The target is a bacterial glutamate uptake regulatory protein.

Target sequence: MRKNGVILRQVALVDPKAVGLGETFFVAVRTSKHDDDWLTAFTEAVIAIPEILEVHRLTGDIDYLLKVQVGATAKFDRIYKNLISRISLYNVTSSLSMETIKSTTALKV

Starting nanobody, numbered sequentially along the chain: QVQLVESGGGLVQPGGRLRLSCAASGFTSNNYEMQWYRQSPGTERELVAAIFLANDFTDYGDSVKGRFTISRDNAKTTVYLEMNSLKPEDTATYYCSAERRLKEYWGRGTQVTVSS

Modelled complex:
Amino acid sequence: MRKNGVILRQVALVDPKAVGLGETFFVAVRTSKHDDDWLTAFTEAVIAIPEILEVHRLTGDIDYLLKVQVGATAKFDRIYKNLISRISLYNVTSSLSMETIKSTTALKV
Amino acid sequence: QVQLVESGGGLVQPGGRLRLSCAASGFTSNNYEMQWYRQSPGTERELVAAIFLANDFTDYGDSVKGRFTISRDNAKTTVYLEMNSLKPEDTATYYCSAERRLKEYWGRGTQVTVSS
Repeated sequence: MRKNGVILRQVALVDPKAVGLGETFFVAVRTSKHDDDWLTAFTEAVIAIPEILEVHRLTGDIDYLLKVQVGATAKFDRIYKNLISRISLYNVTSSLSMETIKSTTALKV
Repeated sequence: QVQLVESGGGLVQPGGRLRLSCAASGFTSNNYEMQWYRQSPGTERELVAAIFLANDFTDYGDSVKGRFTISRDNAKTTVYLEMNSLKPEDTATYYCSAERRLKEYWGRGTQVTVSS
């Protein structure tokens, strides 16, 4: 049985290529604006876009890292335009993942 | 199950107007991107217009900007393509599509013919 709080949820792992979502983009955002209004708008914008699978607030030079999963580069462009239509972003670097060398959610227990 | 039914295609003279409709059913949320594509024989399918239903963000192909407008009716989940200043090069089969998560859905298409 799942222990309380140890197992968060159960999901199926899907090969992105098998379902036509073979392009992974990492979007690094640096911002000098950290006020509550900006953060609220940013959070709402990323939650509304299902192709944005992960959003991490980081320490260091990059403030936020987004993982975006799409089937084509043209779709990524529309996702980006959608995002910036709702929130101002500065110092944005978008990188296509050319190869996934390792990816696992399994924990050694 | 998501189903899409296009209507409103037809024959029109250059400079004319048409309005295409895409009746959508089976949506379980407002997180769909709805799109209009077109294809002429011997060409690749071309994006015409897109709308994200969650926030109404729209985008257009370069060849139709300023002439075509995508819109929707929230109550009926119907998406429209208003086509103005039609040109012979707009002649194509127009397809409605919807996309969410890992799935995409397509209508059967409607023919638009622009000729004198």

Every structure and binding outcome described here comes from prediction, and none has been measured.

The first variant has tyrosine in place of Glu99 in the binder's CDR3. The starting design has no reliable pose, so the glutamate's partners are unknown. The variant underperforms in silico. It cannot be placed reliably either, which leaves the result unexplained, and the starting sequence remains the working design.

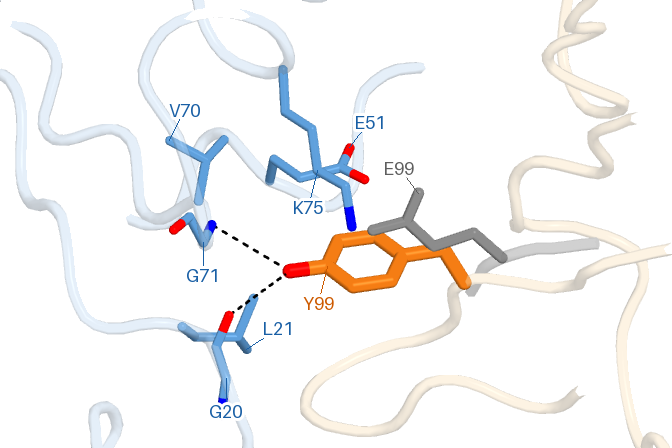
Tyrosine (orange) in place of Glu99 (gray), with target residues including Leu21, Glu51 and Lys75 in blue. Dashes in these pictures mark polar contacts in a single prediction; a bond that most other predictions lack is treated as absent in the text.

Asparagine in place of Glu33 changes a CDR1 residue whose contacts are likewise unknown. The mutation is predicted to impair binding and is dropped. Again, no dependable pose emerges to explain why.

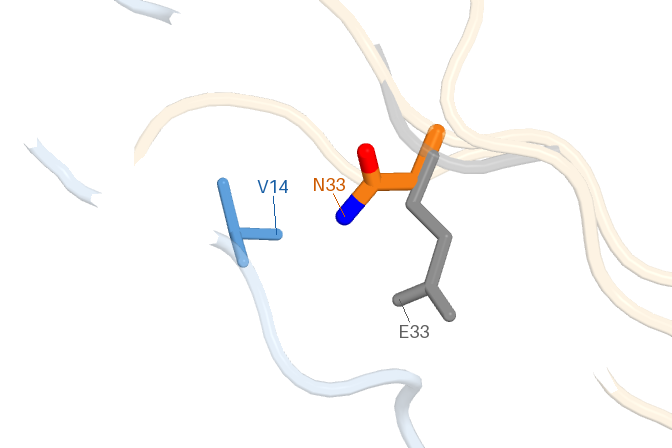
Asparagine in place of Glu33 near target Val14, with the old binder overlaid on the new pose.

Methionine in place of Arg101 alters another CDR3 residue with no assignable partners. This variant outperforms the start by a wide margin in silico and becomes the working design. A credible pose appears, in which Met101 rests against the target's loop residues Leu21, Pro50 and Glu51 and hydrogen-bonds to Glu51 through its backbone. The leucine and proline probably suit a nonpolar neighbor better than a charged arginine.

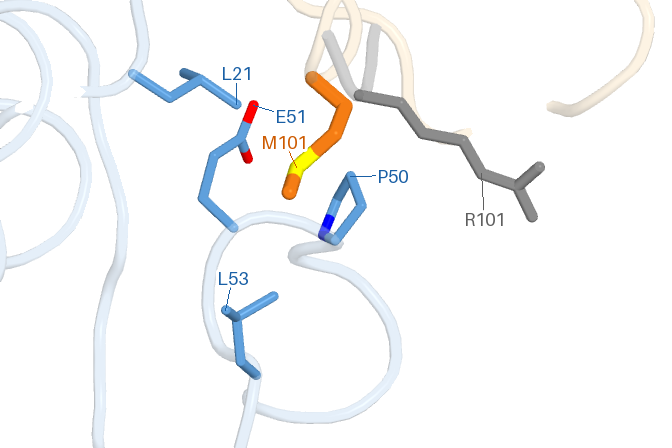
Methionine in place of Arg101, with target Leu21, Pro50, Glu51 and Leu53.

Glycine in place of Phe57 removes a CDR2 ring that lies along Lys81, Asn82 and Ser85 of a target helix. Predicted binding is severely impaired, and Phe57 stays. The binder no longer has a well-defined placement, plausibly because glycine leaves the helix uncovered and makes the loop more flexible.

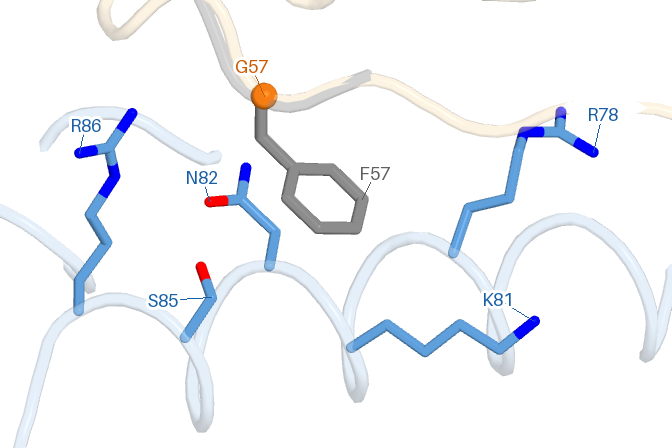
Glycine in place of Phe57, overlaid on the earlier pose beside target Lys81, Asn82 and Ser85.

The next variant combines glutamine in place of Glu33 with tyrosine in place of Phe52. Glu33 forms salt bridges with target Lys75 and Arg78, while Phe52, in CDR2, contacts target Arg78 and Ile79. The pair greatly underperforms in silico and is discarded. No trustworthy pose remains. Either the lost charge or the added hydroxyl could be responsible, and this variant does not separate them.

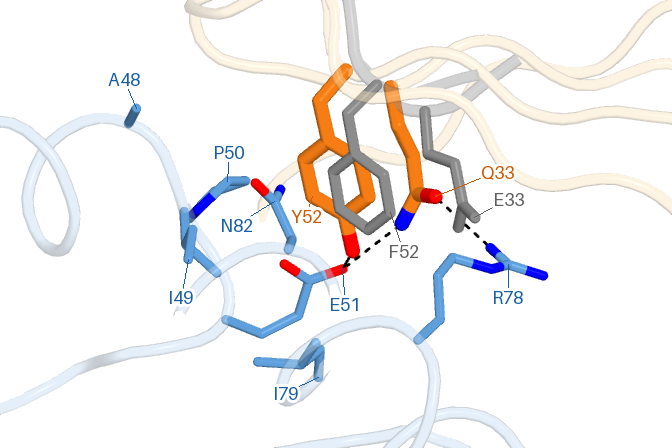
Glutamine in place of Glu33 and tyrosine in place of Phe52, with target Glu51, Arg78 and Ile79.

Tryptophan in place of Phe57 comes with asparagine in place of Asp59, both in CDR2. Phe57 covers target Lys81, Asn82 and Ser85, and Asp59 touches target Arg78 and pairs with the charge of Lys81. The combination is predicted to impair binding and is not kept. Trp57 meets a shifted target patch of Ala45, Ile49, Asn82, Leu83 and Arg86, while Asn59 keeps the Arg78 contact without the salt bridge. Binder Ala54 reaches target Ala48, but Phe52 leaves target Arg78. The new packing apparently fails to repay these losses.

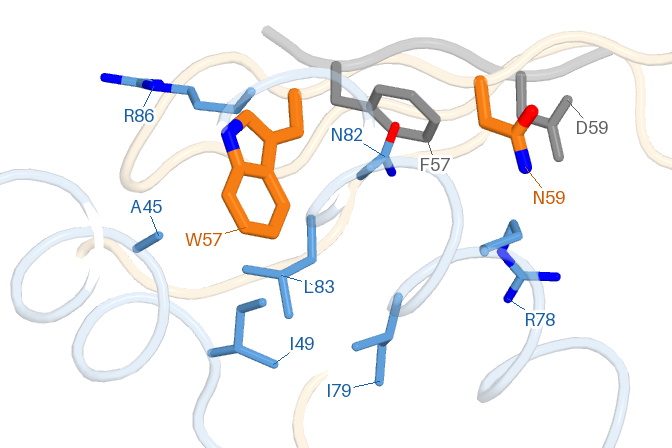
Tryptophan in place of Phe57 and asparagine in place of Asp59, with target Ile49, Arg78, Asn82 and Arg86.

In CDR3, isoleucine in place of Glu99 accompanies valine in place of Arg100. Glu99 forms a salt bridge with target Lys75, whereas Arg100 only grazes target Pro50 and Glu51. In silico, the variant underperforms heavily, and both mutations are dropped. Its pose is uncertain. Loss of the charge pair is a likely cause, although adjacent beta-branched residues could also distort the loop.

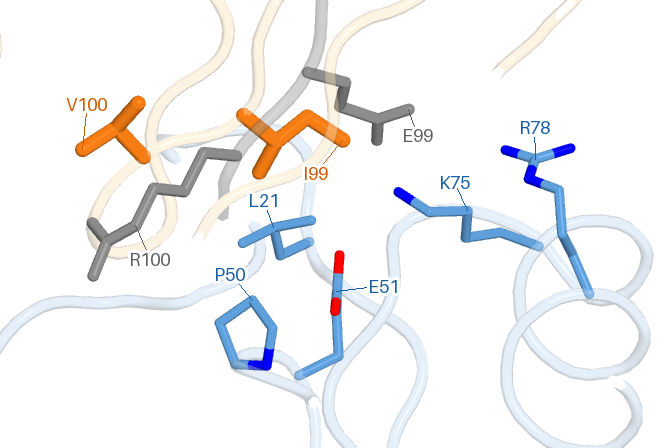
Isoleucine in place of Glu99 and valine in place of Arg100, with target Pro50, Glu51 and Lys75.

Arginine in place of Asn31 is paired with leucine in place of Met101. Asn31, in CDR1, touches target Pro50, and Met101 sits against target Leu21, Pro50 and Glu51. Together the mutations are predicted to improve binding, and both enter the working design. Arg31 contacts target Ile47 and Pro50 and hydrogen-bonds to the Ile47 backbone. Leu101 keeps the Pro50 contact and the backbone bond to Glu51, and binder Ala54 now meets target Ala48. Arginine's reach or leucine's lower flexibility may help, but neither is tested alone.

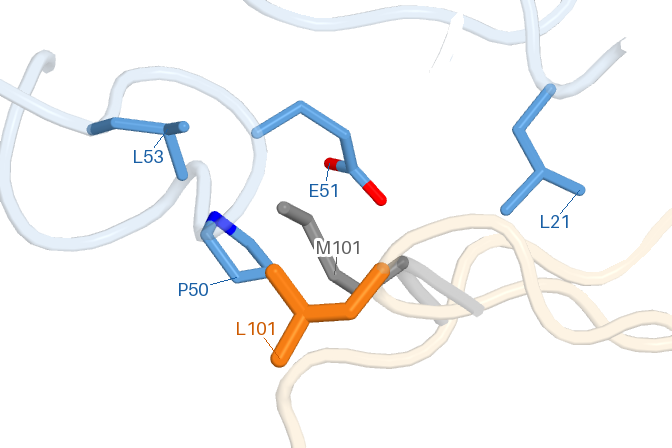
Leucine in place of Met101, with target Leu21, Pro50, Glu51 and Leu53.

Aspartate in place of Glu99 and alanine in place of Leu102 shorten two CDR3 side chains. Glu99 lies against target Lys75 in a salt bridge, and Leu102 touches target Leu21 and Val70. The variant outperforms the working design in silico and replaces it. Asp99 preserves the bridge despite sitting near the target's similarly charged Glu51, and Ala102 contacts target Val19 and Leu21. Binder Phe52 trades target Lys75 for Asn82, Arg100 settles against target Pro50, and Leu101 reaches target Leu21. The smaller residues may jointly let the loop seat more closely.

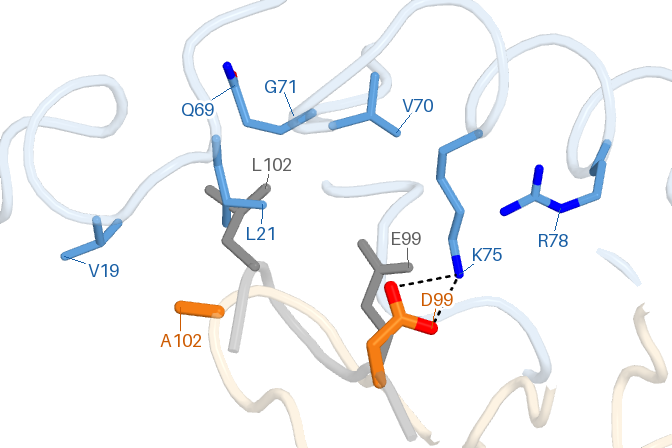
Aspartate in place of Glu99 and alanine in place of Leu102, with target Val19, Leu21, Val70 and Lys75.

In CDR2, isoleucine in place of Leu53 is combined with glycine in place of Phe57. Leu53 has no consistent partner, while Phe57 still covers target Lys81, Asn82 and Ser85. The pair is predicted to impair binding sharply and is set aside. The pose becomes unreliable, as it does with Gly57 alone, so the missing ring is probably explanation enough.

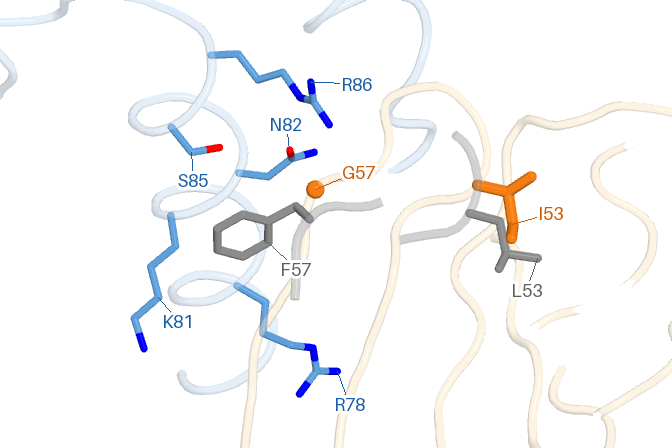
Isoleucine in place of Leu53 and glycine in place of Phe57, with target Lys81, Asn82 and Ser85.

Tyrosine in place of Phe52 now appears alone, changing a ring that contacts target Arg78, Ile79 and Asn82. It underperforms by a large margin in silico, so phenylalanine is retained. Tyr52 hydrogen-bonds to target Lys75 and still touches Asn82, but loses Arg78 and Ile79. Binder Glu33 stops packing against target Lys75, and Leu101 loses target Leu21 and its backbone bond to Glu51. Accommodating the hydroxyl seems to disturb the wider interface.

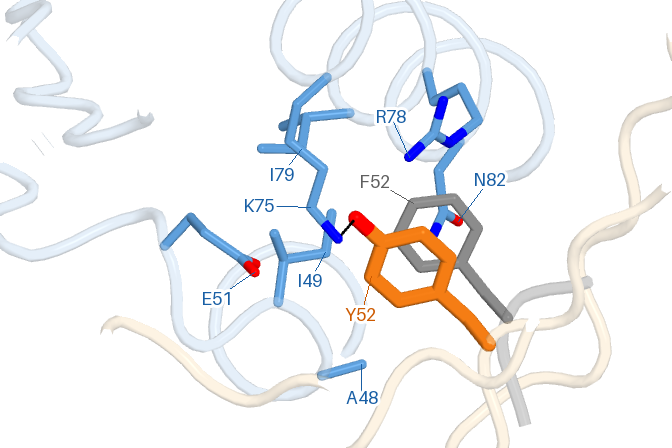
Tyrosine in place of Phe52, with target Lys75, Arg78, Ile79 and Asn82.

Aspartate in place of Lys103 reverses the charge of a CDR3 residue with no persistent target contact. Predicted binding is essentially unchanged, and the working design stands. Asp103 finds no partner either, suggesting that charge matters little here. Binder Leu101 loses touch with target Leu21 at no evident cost.

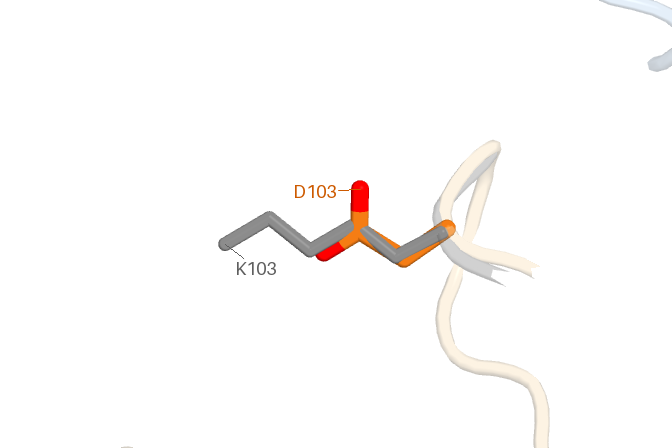
Aspartate in place of Lys103, with no target residue near enough to draw.

Glutamine in place of Arg100 neutralizes a side chain that leans on target Pro50. The variant performs about as well as the working design in silico and is not adopted. Gln100 makes the same contact, so the positive charge appears dispensable.

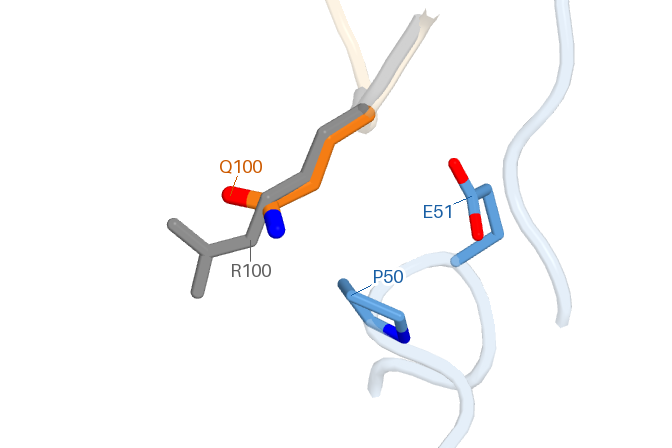
Glutamine in place of Arg100, with target Pro50 and Glu51.

Aspartate in place of Asn30 adds a charge at a CDR1 position that does not steadily engage the target. The mutation has little effect on predicted binding, and Asn30 stays. The aspartate also lacks a stable partner, which probably explains the tolerance.

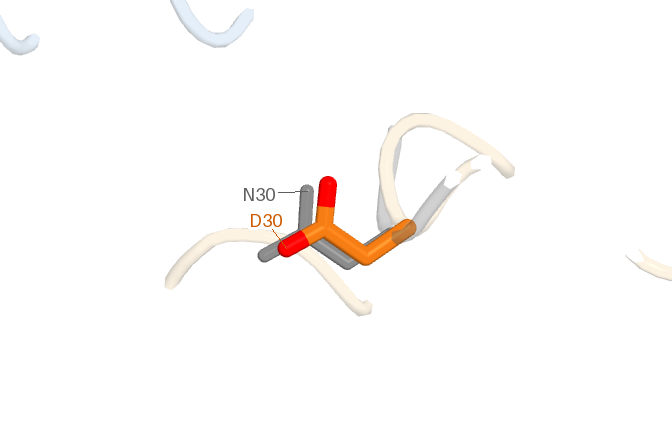
Aspartate in place of Asn30, with no target residue within drawing range.

Lysine in place of Arg100 preserves the charge of the residue beside target Pro50. This mutation is predicted to impair binding greatly and is rejected. Lys100 makes no lasting contact, binder Arg31 also leaves Pro50, and Leu101 loses target Leu21 and the backbone bond to Glu51. Since glutamine is tolerated, the flat end group it shares with arginine may matter more than charge.

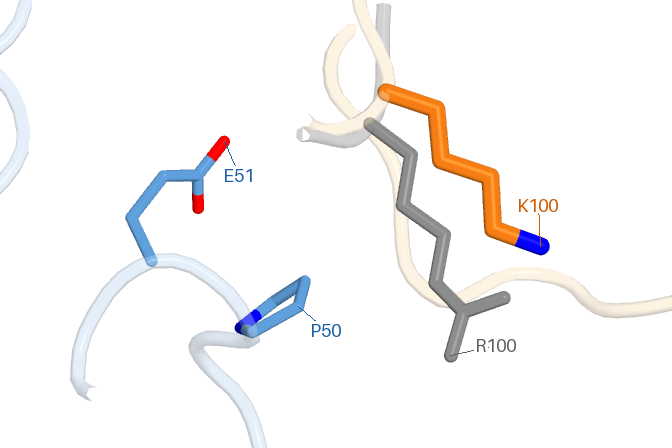
Lysine in place of Arg100, with target Pro50 and Glu51.

Glutamate in place of Asp99 comes with glycine in place of Leu101. Asp99 bridges to target Lys75, and Leu101 covers target Leu21, Pro50 and Glu51. In silico the pair underperforms severely, and neither is carried forward. Glu99 keeps the salt bridge and Gly101 the backbone bond to Glu51, but the leucine's packing is gone and binder Arg100 leaves Pro50. That lost packing is the likelier main cause, because earlier working designs accommodate Glu99.

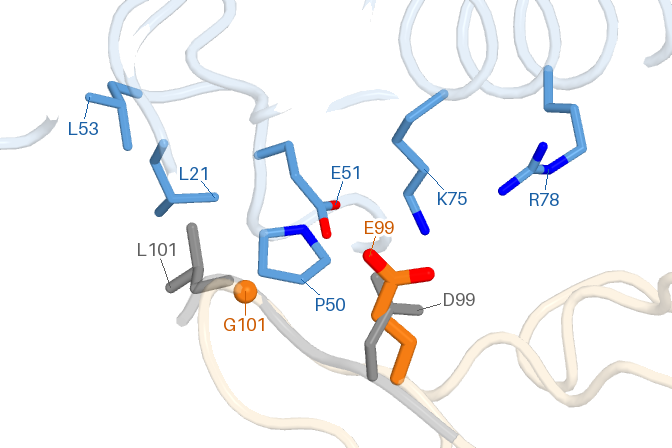
Glutamate in place of Asp99 and glycine in place of Leu101, with target Leu21, Pro50, Glu51 and Lys75.

Arginine in place of Phe52 puts a charge where the ring meets target Arg78, Ile79 and Asn82. Modelled binding is strongly impaired, and the working design is unchanged. Arg52 forms a salt bridge with target Glu51 but lies near the positive Lys75 and gives up the ring's contacts. Binder Glu33 loses its packing against target Lys75 and Arg78, as does Leu101 against target Pro50. Repulsion and lost packing probably outweigh the new bridge.

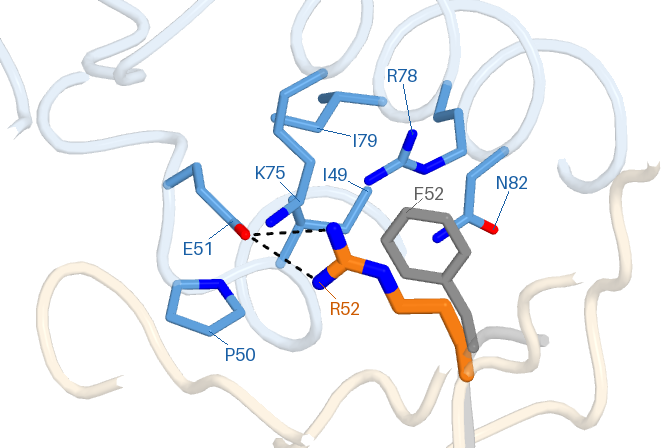
Arginine in place of Phe52, with target Glu51, Lys75, Arg78 and Ile79.

Glycine in place of Phe52 is paired with tyrosine in place of Leu101. Phe52 contacts target Arg78, Ile79 and Asn82, and Leu101 contacts target Leu21, Pro50 and Glu51. The variant greatly underperforms in silico and is dropped. No reliable pose is found. A cavity at one site and crowding at the other are both plausible, but their effects cannot be separated.

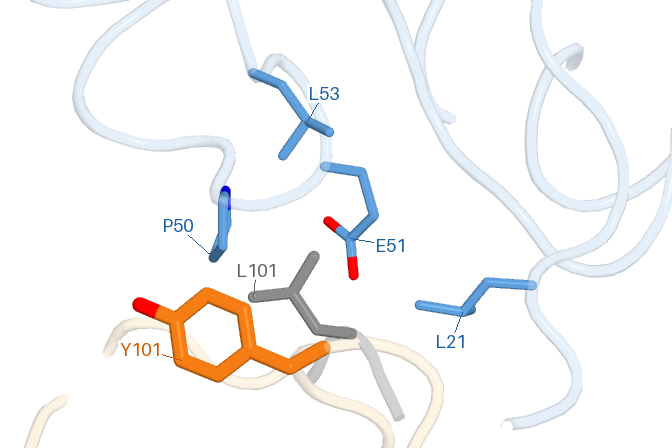
Tyrosine in place of Leu101, overlaid on the earlier pose beside target Leu21, Pro50 and Glu51.

The best design overall carries arginine in place of Asn31, aspartate in place of Glu99, leucine in place of Arg101 and alanine in place of Leu102. It far outperforms the starting nanobody in silico, and its interface is predicted with confidence.

Final sequence: QVQLVESGGGLVQPGGRLRLSCAASGFTSNRYEMQWYRQSPGTERELVAAIFLANDFTDYGDSVKGRFTISRDNAKTTVYLEMNSLKPEDTATYYCSADRLAKEYWGRGTQVTVSS

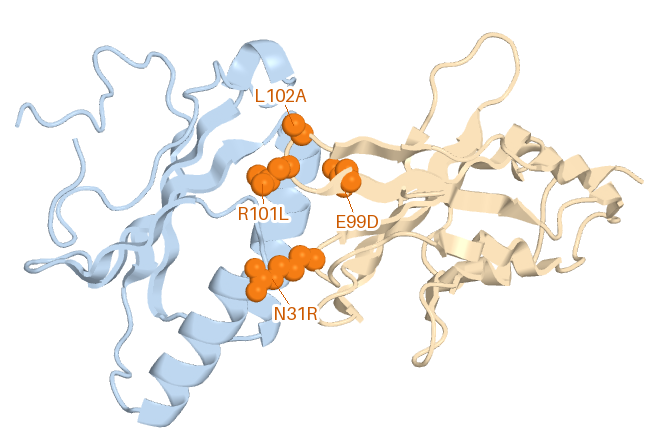
The final complex, with the target in pale blue, the binder in pale orange and side chains that differ from the start as orange spheres.

The predictions favor a binder that covers both the target's loop patch at Leu21, Pro50 and Glu51 and its helical face from Lys75 to Arg86. Against the loops, they favor methionine or leucine at binder position 101, with a backbone hydrogen bond to target Glu51, and arginine or glutamine at position 100. Binder Arg31 beside target Pro50 and a small Ala102 beside target Val19 and Leu21 also fit, though each is supported only as part of a pair. Against the helix, the favored arrangement is phenylalanine at binder positions 52 and 57, with acidic residues at 33, 59 and 99 facing target Lys75, Arg78 and Lys81. Binder positions 30 and 103 accept aspartate with little predicted effect.

The predictions disfavor tyrosine or arginine at binder position 52, glycine at 57, lysine at 100 and arginine at 101. Paired mutations also argue, less directly, against glycine or tyrosine at 101 and against neutralizing the interface acids. In these models, a new hydrogen bond or salt bridge does not make up for disrupting the packing across the two patches.